# Shaping a minibinder for a Campylobacterales HPt domain

A histidine, the signature residue of HPt domains, lies at the largely helical binding site of this target, an HPt domain-containing protein from Campylobacterales.

Target: MITTEAKIQTFEEVFTKLKGMLHLSDEVMIRLNNKFFESVSLTLTQLNEAVATTDYETIEMLAHSIKGSAGSLCYAEISDITETLEKHAHAKEDYAYQERYDELLEEFKRVQECYSLWKEKKGF

Starting 65-residue minibinder: NSFFEGSPAAKEVFEEFTEKTRKAAGNPEELRRIFEEYREKVAKIPNANEDLLALLQMVVEVLAQ

This is the structural model for those sequences.
Amino acid sequence: MITTEAKIQTFEEVFTKLKGMLHLSDEVMIRLNNKFFESVSLTLTQLNEAVATTDYETIEMLAHSIKGSAGSLCYAEISDITETLEKHAHAKEDYAYQERYDELLEEFKRVQECYSLWKEKKGF
Amino acid sequence: NSFFEGSPAAKEVFEEFTEKTRKAAGNPEELRRIFEEYREKVAKIPNANEDLLALLQMVVEVLAQ
């Protein structure tokens, strides 16, 4: 069973719901998502460095930022992973930060690919 | 997602602004002003939903471009 198609369908359902709730155009909704992916991509580069040096305060700050924007656009898996990173870093705990970061990066890449495929399918 | 869960005030503010956003269709400057006002009103609600506040801020920023 291919999960990519299910992930694209879930994205479309959320996109349509938020668009209807806010009375926004397709263009504005696309710009919101483009802004999310661009911003998170840059933040992930910074987060990778913070994880490599175990900079707790920077990990907490950057994970909080990603969690906020992911939650606003209903990217639940990204929001859940970043919440875990944020909480452990806030407590300055010995934790598998690199392993969780790798999971976050993999999820982000997969969601970004699903978004790109969905845009192509819809003619955006 | 439950932007309005447990918050009759947040739902009431949303319903107030729904008609304003519908009437502003095709006017980006007016729409941006409406979303700015909407965000400000939501931010004054005790225990306002942070995901909703972040969403409204992103909308304002996109409309400002």
């Amino acid at each position: 069973m291919i999960t990519t198609e299910a992930k694209i369908q879930t994205f479309e359902e959320v996109f349509t719901k938020l668009k209807g709730m806010l009375h926004l155009s397709d263009e504005v909704m696309i710009r919101l998502n483009n802004k999310f992916f661009e911003s998170v991509s840059l933040t992930l580069t910074q987060l990778n460095e913070a994880v490599a040096t175990t900079d707790y305060e920077t990990i907490e700050m950057l994970a909080h930022s990603i969690k906020g924007s992911a939650g606003s656009l209903c990217y639940a898996e990204i929001s859940d992973i970043t919440e875990t990173l944020e909480k452990h870093a806030h407590a300055k705990e010995d934790y598998a930060y690199q392993e969780r970061y790798d999971e976050l990066l993999e999820e982000f890449k997969r969601v970004q690919e699903c978004y790109s495929l969905w845009k192509e399918k819809k003619g955006f | 997602n439950s932007f309005f869960e447990g918050s009759p005030a947040a739902k009431e503010v949303f319903e107030e602004f729904t008609e304003k956003t519908r009437k502003a269709a095709g006017n980006p400057e007016e729409l941006r002003r409406i979303f700015e006002e909407y965000r400000e009103k939501v931010a004054k609600i005790p225990n306002a939903n942070e995901d909703l506040l972040a969403l409204l801020q992103m909308v304002v920023e996109v409309l400002a471009q």

All structures and binding outcomes here are computed, not measured. Each variant mutates the template, the best binder so far, and replaces it only if predicted to be better.

## p.Phe3Leu

Q: Binder loop residue Phe3 rests on target Leu18 and Met21. Does p.Phe3Leu lose or gain affinity?

A: Neither is predicted. Leucine only grazes target Leu18, Gly71, Ser72 and Cys74, suggesting that a smaller nonpolar side chain suffices.

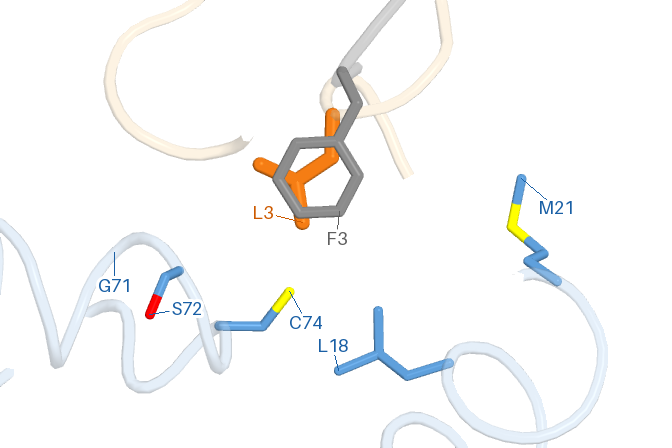
Close-up of p.Phe3Leu, with the old side chain gray, the new one orange, and target Leu18, Met21 and Ser72 blue. The close-ups each come from a single predicted structure, whose polar contacts are dashed; only those that persist from model to model count as bonds in the text.

## p.Val59Glu

Q: Val59, in binder helix 3, nestles against target Leu24 and Leu32. What happens to binding with p.Val59Glu?

A: Predicted binding deteriorates sharply. The binder cannot be placed reliably, plausibly because burying a charge among leucines is costly.

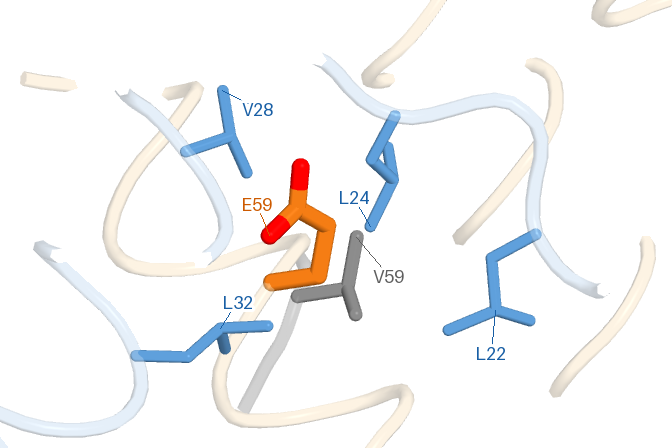
The p.Val59Glu variant overlaid on the template's pose, with target Leu24, Val28 and Leu32.

## p.Ala54Thr

Q: Ala54, in binder helix 3, skims target Gly68 and Ser72. Does p.Ala54Thr weaken or strengthen binding?

A: Neither; modelled binding is steady. Threonine fits more snugly against both residues, apparently using spare room without benefit.

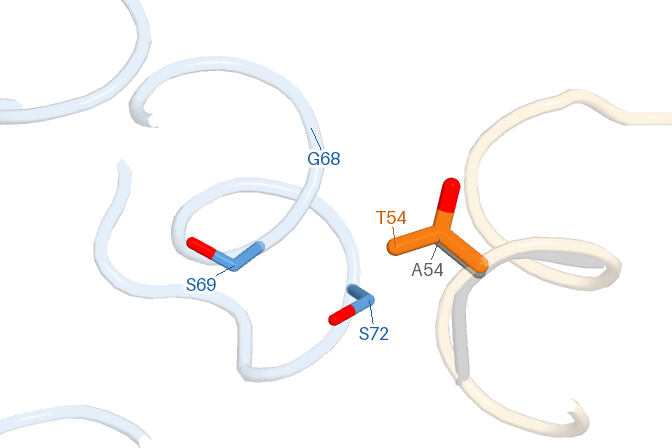
The p.Ala54Thr site beside target Gly68, Ser69 and Ser72.

## p.Leu55Met

Q: Leu55, in binder helix 3, contacts target Leu22 and Ser72. Would p.Leu55Met bind any differently from the template?

A: Yes, more weakly in the prediction. Methionine additionally reaches target Leu18 and Leu73, but ordering its flexible chain may cost more than those contacts return.

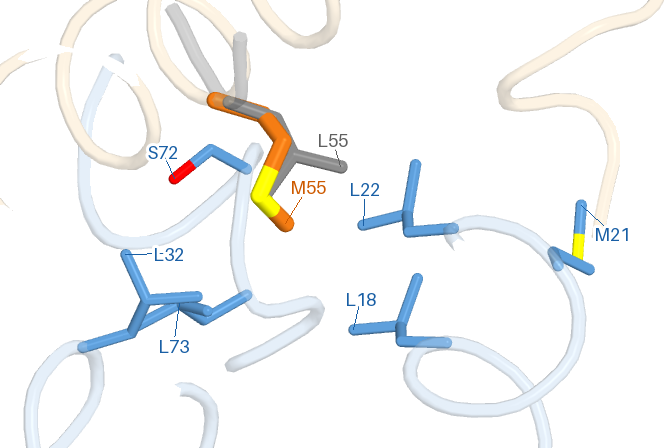
The p.Leu55Met site among target Leu18, Leu22, Ser72 and Leu73.

## p.Leu55Val

Q: With p.Leu55Val shortening that same leucine beside target Leu22 and Ser72, does the binder hold on as well?

A: No, it is expected to hold less well. Valine keeps both partners; elsewhere, binder Thr18 gains a hydrogen bond to target His23, while binder Leu63 leaves target Val28. Both substitutions suggest that leucine's shape matters beyond its greasiness.

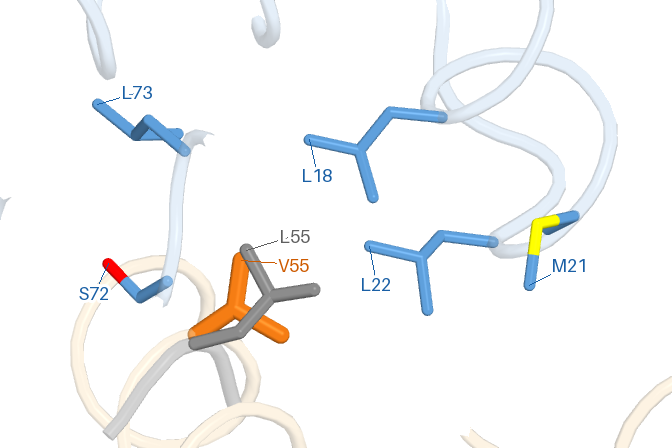
The p.Leu55Val site with target Leu22 and Ser72.

## p.Asn1Glu

Q: Asn1, in the binder's opening loop, brushes target Lys17. Does p.Asn1Glu lose or gain affinity?

A: It loses predicted affinity. Glutamate makes only glancing contact with target Lys17 and Met21, which does not explain the loss.

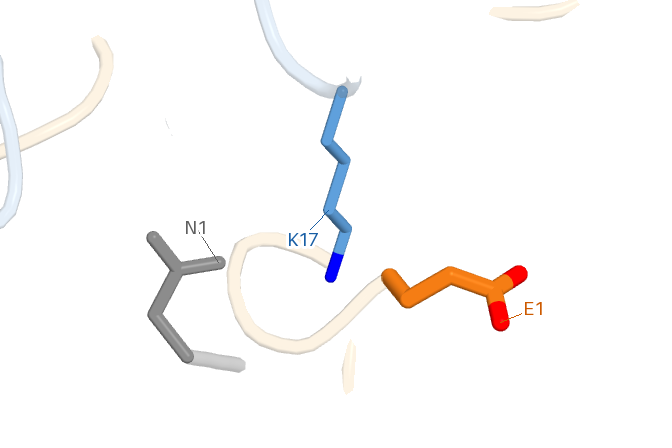
The p.Asn1Glu site near target Lys17, with the template overlaid on the variant's pose.

## p.Asp51Phe

Q: Asp51, early in binder helix 3, leans on target Gly71. What happens to binding with p.Asp51Phe?

A: Predicted binding improves, and this variant becomes the template. The ring spreads over target Lys67, Gly68, Gly71 and Ser72, where the glycines probably leave a flat surface suited to it. Binder Glu50 gains a salt bridge to target Lys67, although binder Glu61 loses its bridge to target Lys35.

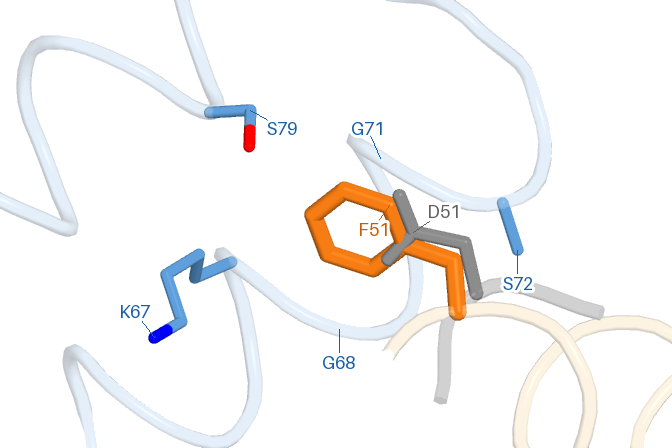
The p.Asp51Phe site with target Lys67, Gly68, Gly71 and Ser72.

## p.Val62Pro

Q: Val62, late in binder helix 3, touches target Arg31 and Leu32, and its backbone hydrogen-bonds to that arginine. Does p.Val62Pro weaken or strengthen binding?

A: It greatly weakens modelled binding. No dependable arrangement of the complex emerges; proline, lacking a backbone amide hydrogen, may distort the helix.

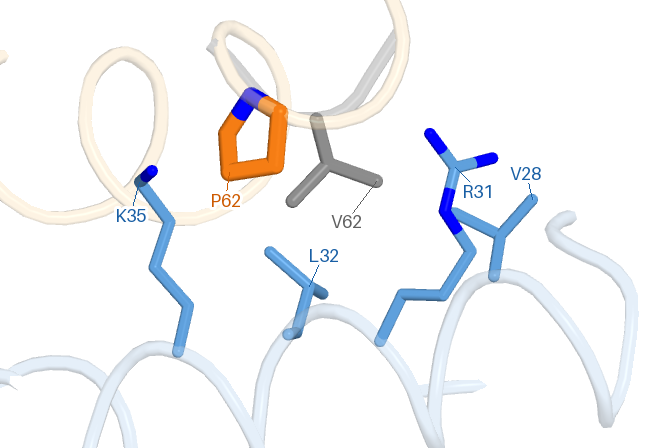
The p.Val62Pro variant overlaid on the template's pose, with target Arg31 and Leu32.

## p.Phe3Lys

Q: Binder Phe3 now lies against target Met21, Ser72 and Cys74. Would p.Phe3Lys bind any differently?

A: Yes, far more weakly by prediction. Lysine merely brushes target Gly71. Given the earlier tolerance of leucine, this spot seems to need nonpolar character more than a ring.

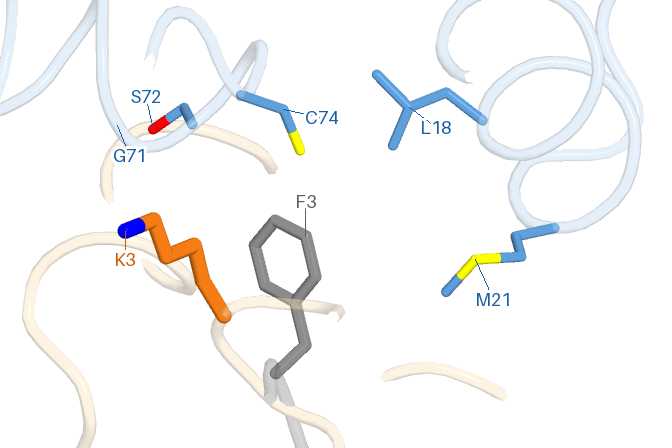
The p.Phe3Lys site with target Met21, Gly71, Ser72 and Cys74.

## p.Phe51Tyr

Q: Binder Phe51 covers target Lys67, Gly68, Gly71 and Ser72. Does p.Phe51Tyr hold on as well?

A: Yes, just as well in the model. Tyrosine covers much the same patch and hydrogen-bonds to target Ser79, suggesting that the ring is what counts. The template keeps phenylalanine.

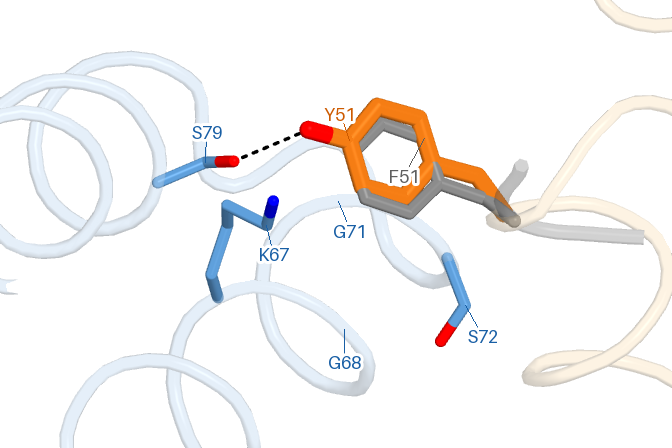
The p.Phe51Tyr site with target Lys67, Gly68, Gly71 and Ser79.

## p.Arg22Glu

Q: Arg22, in binder helix 1, contacts target His23 and Leu24 and hydrogen-bonds to the backbone of target Leu22. Does p.Arg22Glu lose or gain affinity?

A: Neither is predicted. Glutamate retains only target His23, but binder Thr18 and Thr21 settle against that histidine, perhaps compensating.

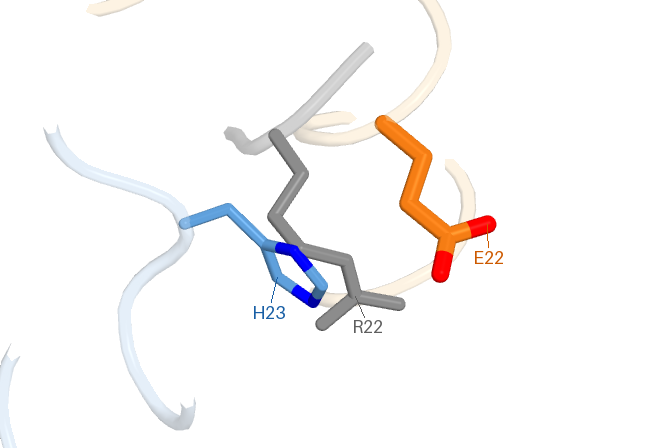
The p.Arg22Glu site near target His23, with the template overlaid on the variant's pose.

## p.Lys11Arg

Q: Lys11, in binder helix 1, makes no lasting target contact. What happens to binding with p.Lys11Arg?

A: Computed binding improves, making this the new template. Arginine has no consistent target partner either, so any effect is presumably indirect: binder Thr18 and Thr21 gain hydrogen bonds to target His23, while binder Phe3 and Phe14 shed some contacts.

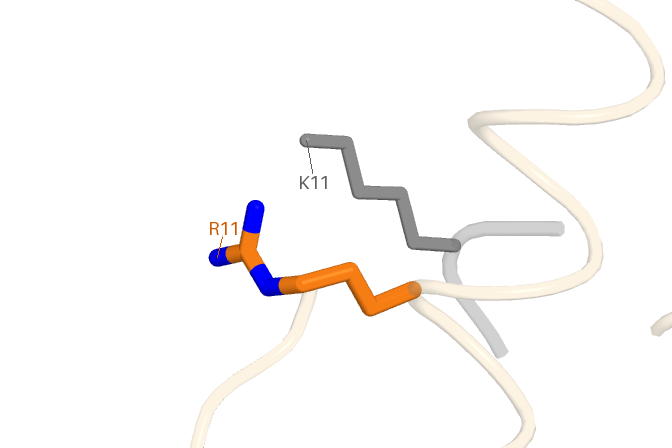
The p.Lys11Arg site, with no target residue close enough to draw.

## p.Thr18Leu

Q: Thr18, in binder helix 1, hydrogen-bonds through its backbone to target His23. Does p.Thr18Leu weaken or strengthen binding?

A: It weakens predicted binding severely. Leucine meets target Leu22 instead, and binder Thr21 and Arg22 lose contacts with target His23. The extra bulk may push this helix away from the histidine.

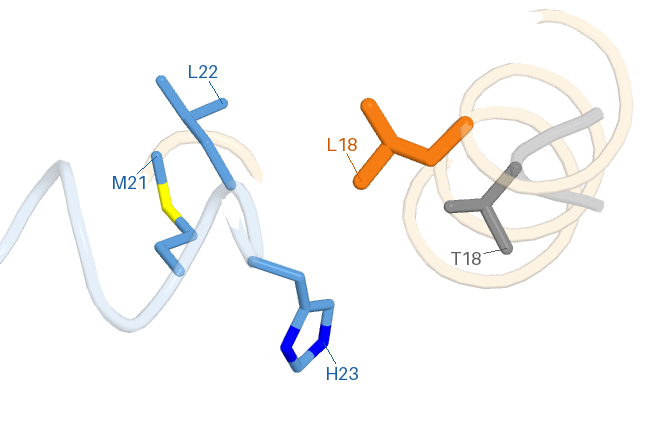
The p.Thr18Leu site near target Met21, Leu22 and His23, with the template overlaid on the variant's pose.

## p.Leu63Met

Q: Leu63, near the end of binder helix 3, sits against target Val28. Would p.Leu63Met bind any differently?

A: Yes, more weakly in the model. Methionine gives up that contact and only skims target Leu24, so branched leucine probably fits better.

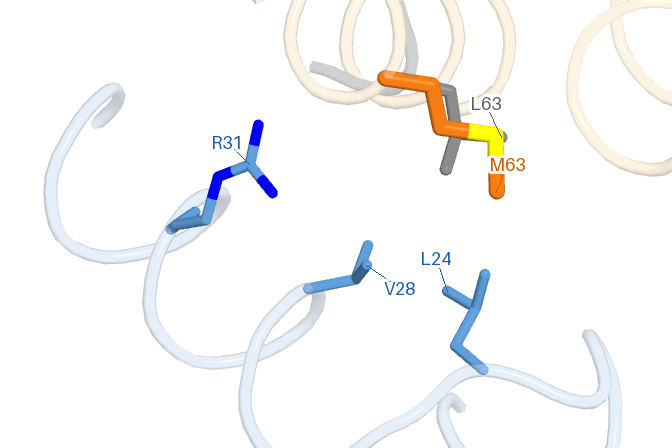
The p.Leu63Met site with target Leu24, Val28 and Arg31.

## p.Asn49His

Q: Binder loop residue Asn49 has no persistent target contact. Does p.Asn49His hold on as well?

A: No, it is predicted to hold far less well. Histidine also lacks a steady target partner, and small shifts elsewhere do not explain the drop. Asparagine might help shape the turn into helix 3.

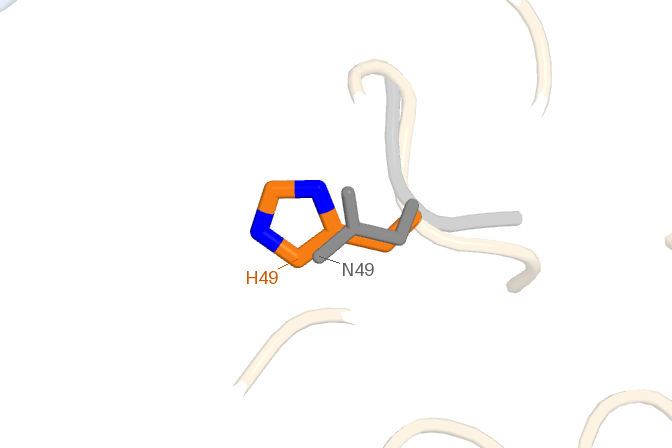
The p.Asn49His site, with no target residue close enough to draw.

## p.Glu61Arg

Q: In this template, Glu61 of binder helix 3 forms a salt bridge with target Lys35. Does p.Glu61Arg lose or gain affinity?

A: It loses a great deal of predicted affinity. Arginine finds no stable target contact, likely because like charges repel, and the binder threonines lose their hydrogen bonds to target His23.

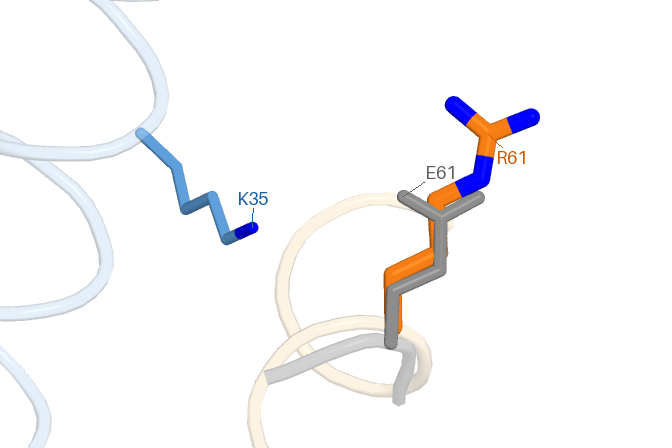
The p.Glu61Arg site with target Lys35.

## p.Lys11Arg + p.Asp51Phe

The best design overall carries p.Lys11Arg + p.Asp51Phe. Its interface is confidently modelled, and it is predicted to bind better than the start.

Final sequence: NSFFEGSPAAREVFEEFTEKTRKAAGNPEELRRIFEEYREKVAKIPNANEFLLALLQMVVEVLAQ

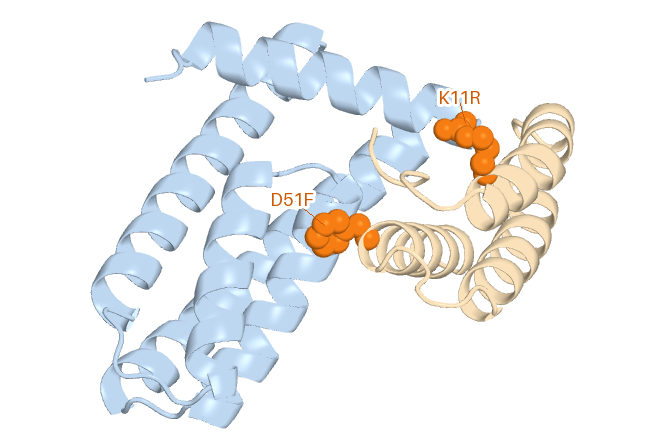
The whole complex, target pale blue and binder pale orange, with the side chains from p.Lys11Arg + p.Asp51Phe as orange spheres.

## What this target wants

The predictions favor a nonpolar face on binder helix 3. Leu55, Met58, Val59, Val62 and Leu63 cover a target surface that includes Leu22, Leu24, Val28, Leu32 and Leu73. Binder position 51 does best with an aromatic ring, phenylalanine or tyrosine, over target Gly68 and Gly71, while binder position 3 accepts phenylalanine or leucine.

Around this core, the models favor polar partners: binder Glu61 pairs with target Lys35, binder Glu50 with target Lys67, and binder Thr18 and Thr21 with target His23. Binder Arg11 and Asn49 are also preferred, despite making no steady target contact.

In the binder, the predictions argue against lysine at 3, glutamate at 1 or 59, reversed charge at 61, proline at 62 and bulky leucine at 18. Even conservative swaps of Leu55 or Leu63 lower predicted binding, so fit appears to matter more than simply touching more of the target.